# Designing a minibinder for a cupin type-2 domain-containing protein

The target is a cupin type-2 domain-containing protein from Gammaproteobacteria.

Target sequence: MSGRGKYFVKDHKPFQMETYSNYPQPLLDAMSVTRMVGPKGVLQEGDIRVTGFSLEPGAFYDDHVHPHPEIYIFLTGTAECQWGDEGFTAEPGTVTHCPPNLPHAMRVTSDEPLTAYIIGWAPGGDQEALNSPSVLLGGGRL

Starting binder: QESSTLVRIARIIIYLFAENSGNPFFEDYFERLEEIEGMSEEDQEDAALELLAEIIKEQFGIP

Predicted structure:
């Protein structure tokens, strides 16, 4: 079976703090990210990434943007979310699409952590878009 | 031919859920993906979206 290559599903990669240097420390303390699929032998070397993402109860991840698109698959917890002009409640099984450069924010409302898989990819093969850091805009819309 | 990005994403998501569940159904999901990969690029995207929706609904008990 040709699909017997390694998937780094359970490998934990350290959070890249320099990518998030403009983030306030309380947010960084409440956030955990794990590279589950990405560099080092992933199927689509460098052009598709899957991140295991969590936010602690009560955390607020204010508006942020990046030039690559993402799909969120929410796994546990609940959050009030704003994707551009659309507000919604995320809960286990919620799937959302975030197009390039769309401001998105979430505030965890559950007593357990909010967790998700976040899938990002290089739009049209644009690796620079995929590798560009997230930029926290702020604004407090939630 | 090269698989569409959405089919490649679907395969990754199936692997992630298979690792966490121990569910014997993921052999069936992989077989369905192989059938999808034999379709035209346009048909692959539609079929991959339908398969993803089915997997999400089943894993989370969504009707």

Every structure and outcome here is computed, and none comes from a binding experiment.

## Helix 1 and binder position 60

Q: In trial 1, what does L16D do to the binder, whose Leu16 rests against target Met36 and Tyr117?

A: The variant ranks lower than the parent (the best design so far, replaced only when outranked) and has no reliable pose. Burying a carboxylate against these side chains probably costs too much.

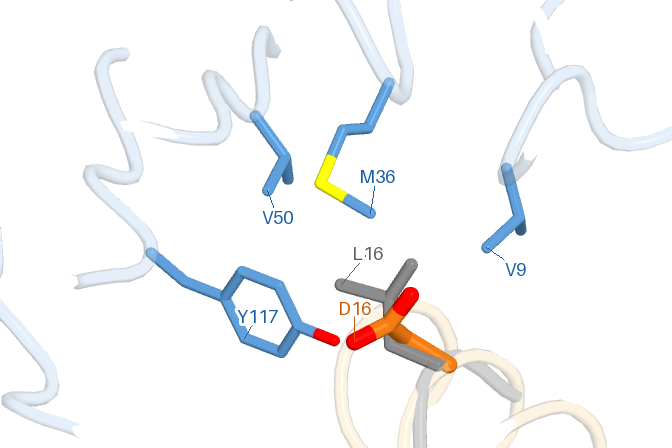
L16D overlaid on the parent's pose near target Met36 and Tyr117, with the old side chain gray, the new one orange and target residues blue. In every panel, a dashed line is a polar contact in that particular model; a bond that most other predictions lack is treated as absent in the text.

Q: Trial 2 makes R11M/L16F/F60M. Binder Arg11 has no stable contact, Leu16 meets target Met36 and Tyr117, and Phe60 covers target Leu75, Pro92 and Gly93. What happens?

A: Predicted affinity decreases, and the binder's placement becomes uncertain. All the new side chains are hydrophobic, so shape may be at fault, but no single substitution can be blamed.

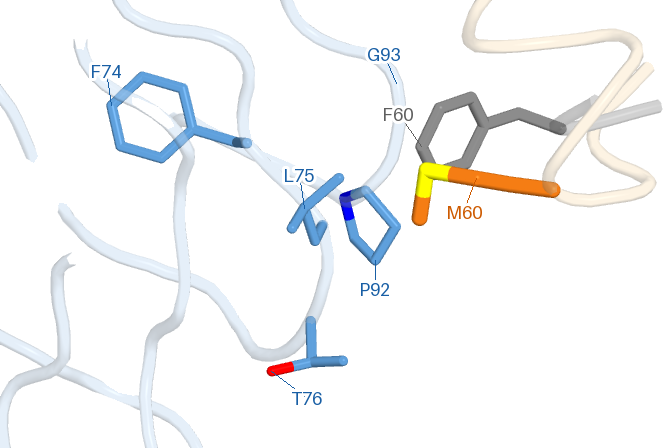
F60M beside target Leu75, Pro92 and Gly93.

Q: How does R8Y/I9T/I13V fare in trial 3? Binder Arg8 forms a salt bridge with target Asp47 and leans on Ile48. Binder Ile9 touches target Ile48, Ile119 and Trp121, while binder Ile13 touches target Ile73 and Ile119.

A: It ranks lower, without a dependable pose. Losing a charge pair and losing hydrophobic bulk are both plausible causes.

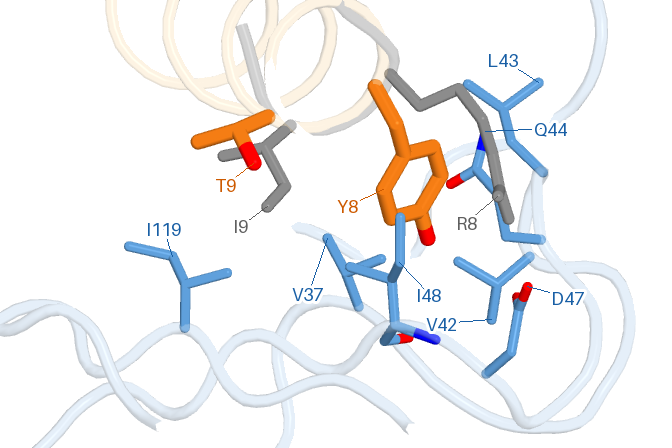
I9T and R8Y overlaid on the parent's pose near target Asp47, Ile48 and Ile119.

## The edges and center of the interface

Q: Trial 4 tests Y15V/L49F/I62L. Binder Tyr15 and Leu49 lack steady contacts, and Ile62 touches target Gly93. What is the effect?

A: The ranking is essentially unchanged, and the parent stays. Binder Phe49 reaches target Val95, Leu62 keeps the contact with target Gly93, and Val15 stays clear. An added contact need not bring a net gain.

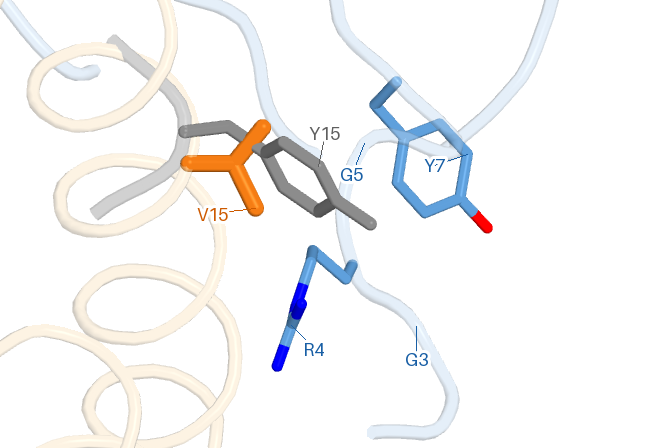
Y15V near target Arg4, Gly5 and Tyr7.

Q: What comes of I12W in trial 5, where binder Ile12 nestles against target Val37 and Ile48?

A: Predicted affinity is lower, and no trustworthy pose emerges. The rigid indole is probably too large for this space.

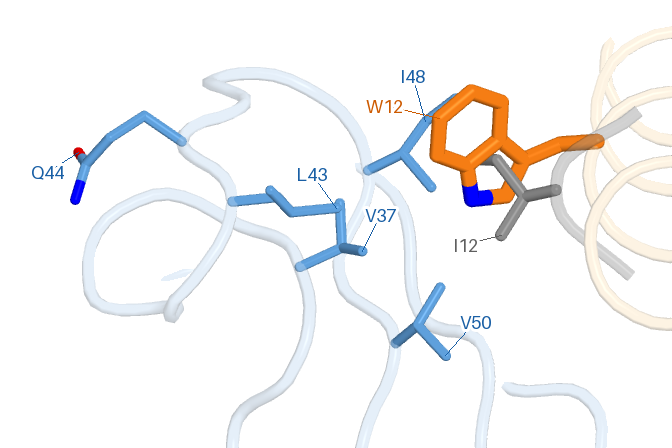
I12W beside target Val37 and Ile48.

Q: Trial 6 uses L16K at the binder's contact with target Met36 and Tyr117. How does lysine do?

A: It ranks lower, with the pose in doubt. Both charges now fare poorly here, suggesting that the site needs a nonpolar side chain.

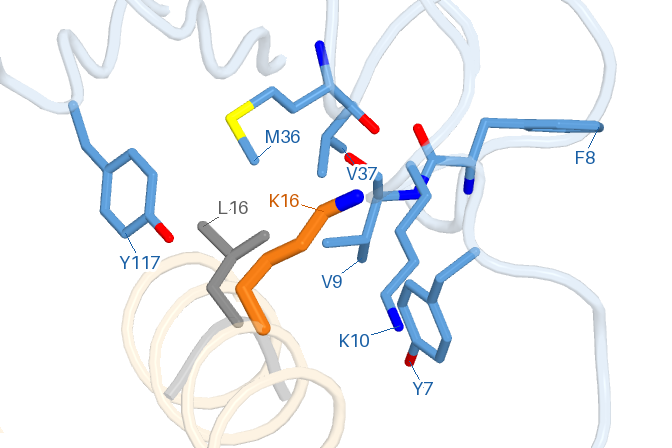
L16K overlaid on the parent's pose near target Met36, Val37 and Tyr117.

Q: Trial 7 combines F17Y/N20D/I62L. Binder Phe17 touches target Leu75, Asn20 hydrogen-bonds to target Tyr117, and Ile62 meets target Gly93. What follows?

A: Predicted affinity decreases, and the complex is not confidently modelled. I62L is tolerated in trial 4, so the new hydroxyl or charge near hydrophobic surface is the likelier cause.

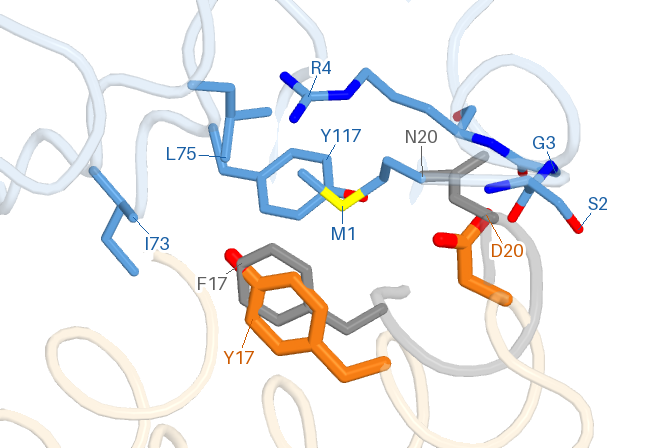
N20D and F17Y near target Ile73, Leu75 and Tyr117.

## Contacts with the target's strands and Asp47

Q: Binder Ile56 lies against target Ile73, Gly93 and Val95. What does I56V do in trial 8?

A: Predicted affinity is about the same, and the parent is retained. Valine keeps the same partners, so the extra carbon seems dispensable.

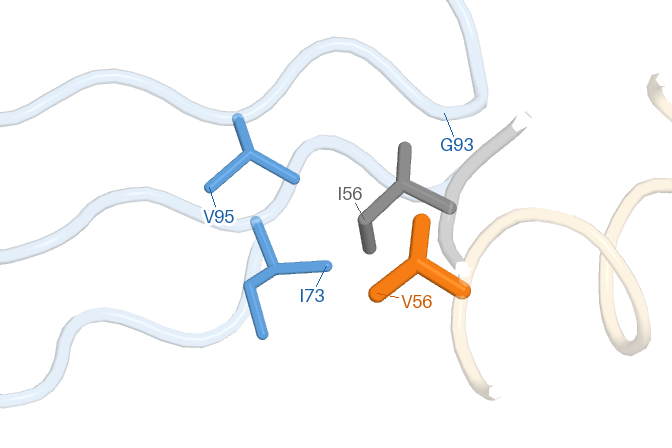
I56V beside target Ile73, Gly93 and Val95.

Q: And I13V alone, in trial 9, where binder Ile13 touches target Ile73 and Ile119?

A: The variant ranks level with the parent and is not adopted. Valine keeps target Ile73 but loses Ile119, and the pose shifts. This substitution alone therefore does not explain trial 3.

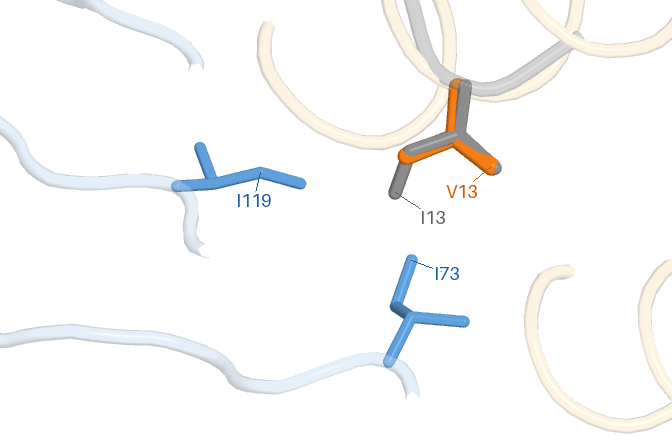
I13V near target Ile73 and Ile119.

Q: Trial 10 makes F60W where binder Phe60 covers target Leu75, Pro92 and Gly93. What is the result?

A: Tryptophan ranks lower and leaves the pose unresolved. With methionine also part of a lower-ranking variant, this patch may favor the particular size and flatness of a phenyl ring.

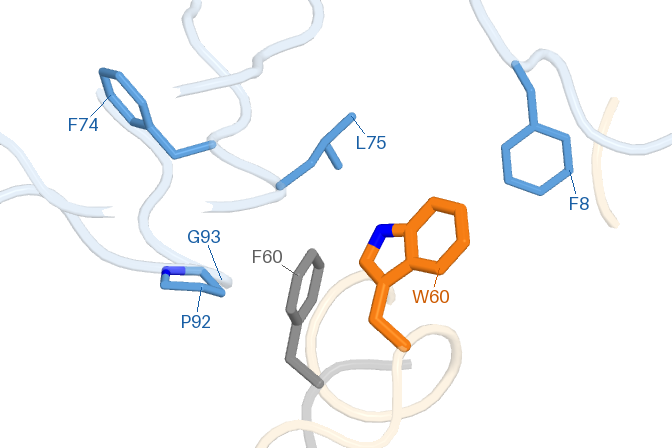
F60W beside target Leu75, Pro92 and Gly93.

Q: What does R8Y do by itself in trial 11, given binder Arg8's salt bridge to target Asp47 and contact with Ile48?

A: Predicted affinity is lower, with no reliable pose. Tyrosine cannot replace the positive charge, a loss that could also account for trial 3.

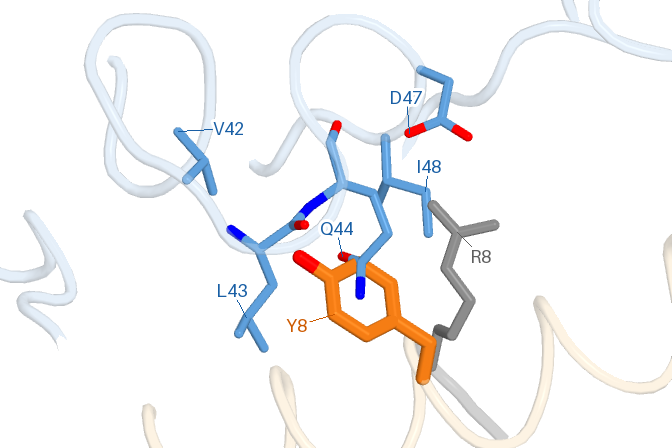
R8Y overlaid on the parent's pose near target Asp47 and Ile48.

Q: Trial 12 applies R8E/I12M/I56A. Binder Arg8 pairs with target Asp47, Ile12 meets target Val37 and Ile48, and Ile56 meets target Ile73, Gly93 and Val95. How does it rank?

A: It ranks far lower and has no convincing placement. Glutamate may repel target Asp47, methionine may fit loosely, and alanine may leave a cavity, but their shares cannot be separated.

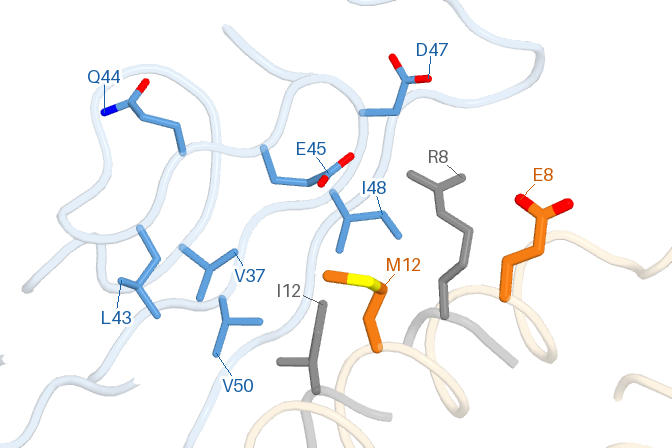
I12M and R8E near target Val37, Asp47 and Ile48.

## The end of helix 1 and the region beyond

Q: Trial 13 brings N20F/F26Y/I56V. Binder Asn20 hydrogen-bonds to target Tyr117, Phe26 has no stable contact, and Ile56 touches target Ile73, Gly93 and Val95. What changes?

A: Predicted affinity increases, and all three substitutions enter the new parent. Binder Phe20 gives up the hydrogen bond and settles against target Tyr7, Met36 and Val42, while binder Ser21 also gains target Tyr7. Binder Val56 keeps its partners and Tyr26 has none. Wider hydrophobic burial at position 20 is a plausible explanation, though N20F is never tested alone.

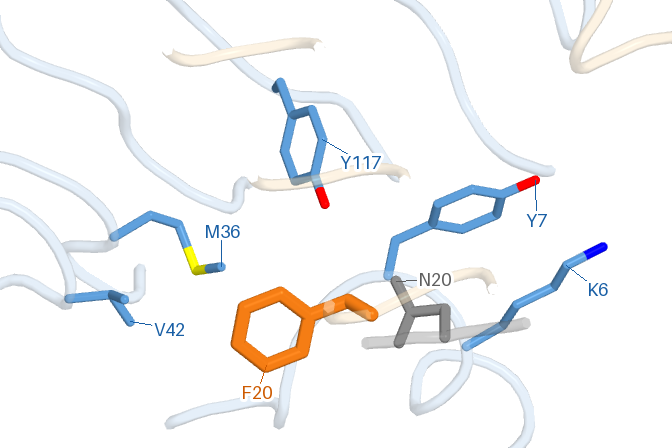
N20F among target Tyr7, Met36, Val42 and Tyr117.

Q: Binder Ala18, Asn23 and Glu34 make no steady contact with the target. What does A18S/N23D/E34D do in trial 14?

A: The variant ranks lower. The new residues also stay clear, yet binder Leu16 loses target Met36, Ser21 loses target Tyr7, and Ile62 loses target Gly93. The effect seems indirect, perhaps because serine and aspartate support helices less well than the alanine and glutamate they replace.

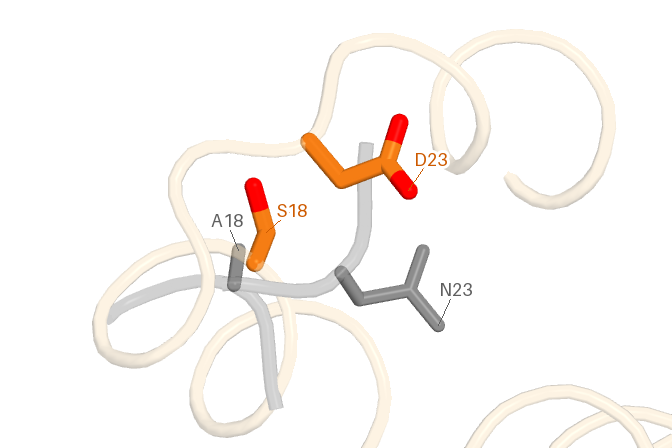
A18S and N23D, with no target residue near enough to draw.

Q: Trial 15 isolates N23D, in a binder loop with no stable target contact. What is the outcome?

A: Predicted affinity decreases. Binder Asp23 makes no steady contact either, and binder Leu16 again loses target Met36. The contacts do not explain how this loop substitution acts.

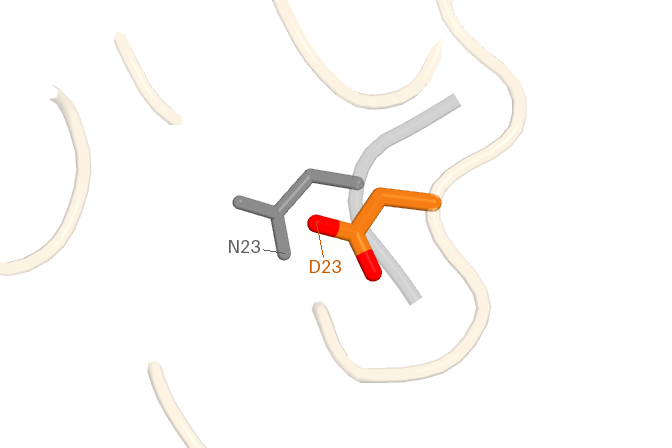
N23D, with no target residue within drawing range.

## Helix 3 and the tail

Q: Trial 16 makes Q59P/F60L/I62V. Binder Gln59 grazes target Lys6 and Tyr7, Phe60 now covers target Tyr7, Leu75, Pro92 and Gly93, and Ile62 touches target Gly93. How does it fare?

A: It ranks lower. Binder Pro59 gains backbone hydrogen bonds to target Lys6 and Tyr7 and rests on the latter. However, binder Leu60 and Val62 both lose target Gly93, and Val62 only brushes target Pro92. Thinner coverage, or proline disturbing the helix, may outweigh the new bonds.

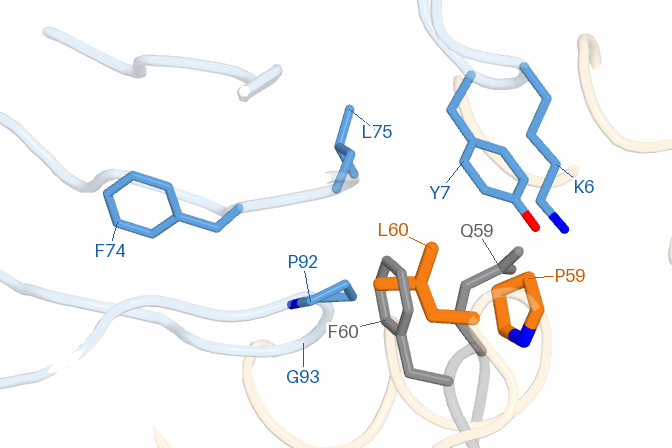
F60L and Q59P near target Lys6, Tyr7, Leu75, Pro92 and Gly93.

Q: Binder Ala53 has no steady target contact. What does A53L do in trial 17?

A: Predicted affinity is much higher, and this variant becomes the parent. Binder Leu53 reaches target Val95, although binder Ile12 loses a contact with target Glu45. Leucine probably fills a gap that alanine leaves open. Binder Phe49 touches the same valine in trial 4 without net benefit, so the direction of approach may matter.

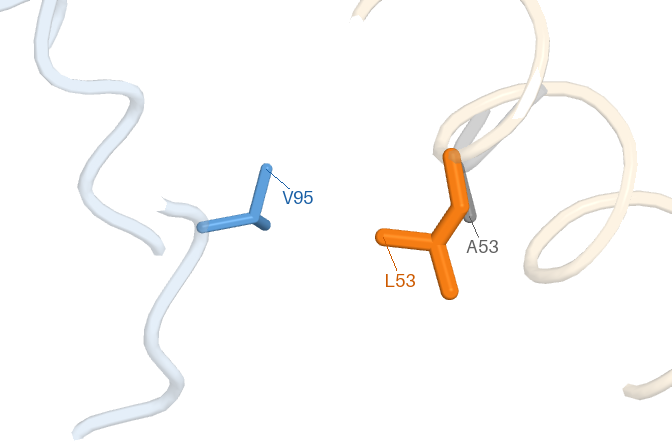
A53L beside target Val95.

## Along helix 1

Q: Trial 18 tests T5V/I9H/Y15H. Binder Thr5 touches target Trp121, Ile9 meets target Ile48, Ile119 and Trp121, and Tyr15 now lies against target Val42. What happens?

A: The variant ranks far lower, and its pose is uncertain. A polar histidine in the hydrophobic site of binder Ile9 is a likely cause, though the other substitutions may contribute.

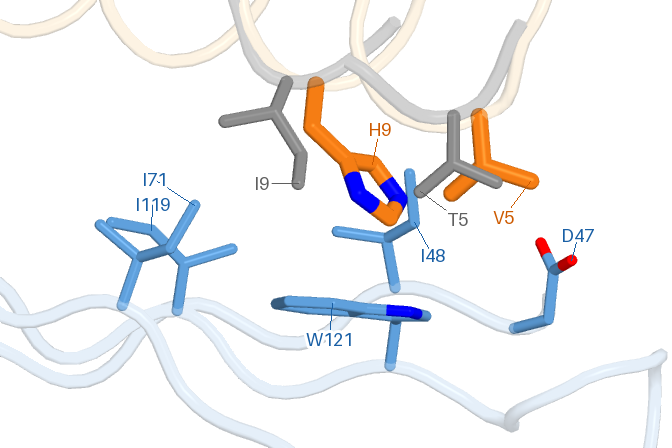
I9H and T5V overlaid on the parent's pose near target Ile48, Ile119 and Trp121.

Q: In trial 19, what does F17L do, with binder Phe17 now among target Tyr7, Leu75 and Tyr117?

A: Predicted affinity decreases sharply, and no dependable pose remains. Leucine is hydrophobic too, so the ring's shape and reach between the target's tyrosines probably matter. The tyrosine variant in trial 7 is consistent with a specific preference for phenylalanine.

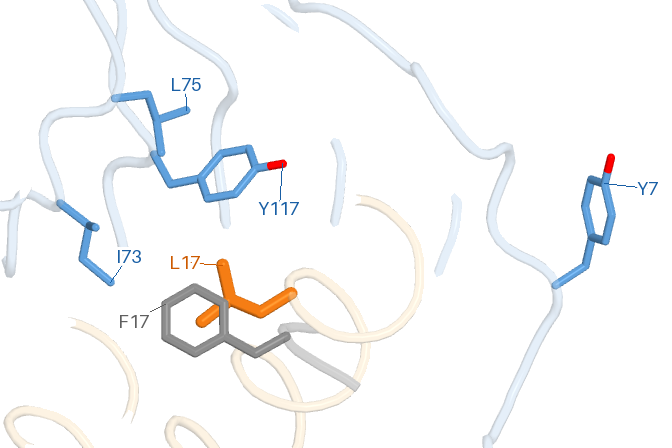
F17L among target Tyr7, Leu75 and Tyr117.

## What the target wants

The best design, from trial 17, carries N20F/F26Y/A53L/I56V. It ranks far higher than the start and has a confidently predicted interface.

Final binder: QESSTLVRIARIIIYLFAEFSGNPFYEDYFERLEEIEGMSEEDQEDAALELLLEIVKEQFGIP

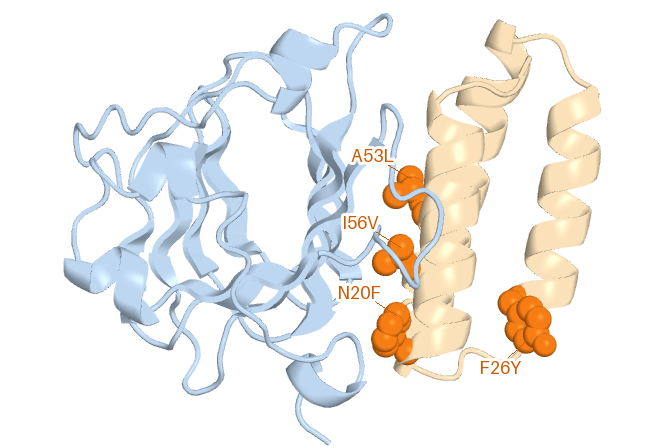
The final complex, with the target pale blue, the binder pale orange and side chains that differ from the start shown as orange spheres.

The predictions favor a closely fitted hydrophobic face with a charge pair at its edge. In helix 1, they favor Arg8 opposite target Asp47, and aliphatic Ile9, Ile12, Ile13 and Leu16 across target Val37, Ile48, Ile73, Tyr117, Ile119 and Trp121. They also favor Phe17 and probably Phe20 around target Tyr7. In helix 3, they favor Leu53 against target Val95, valine or isoleucine at 56, and Phe60 over target Tyr7, Leu75, Pro92 and Gly93. Valine is tolerated at binder position 13.

On the binder, the predictions argue against charge at 16, tryptophan at 12 or 60, leucine at 17, removal of the positive charge at 8 and, less certainly, polar residues at 9. They also disfavor aspartate at 23, even though that position makes no steady contact with the target.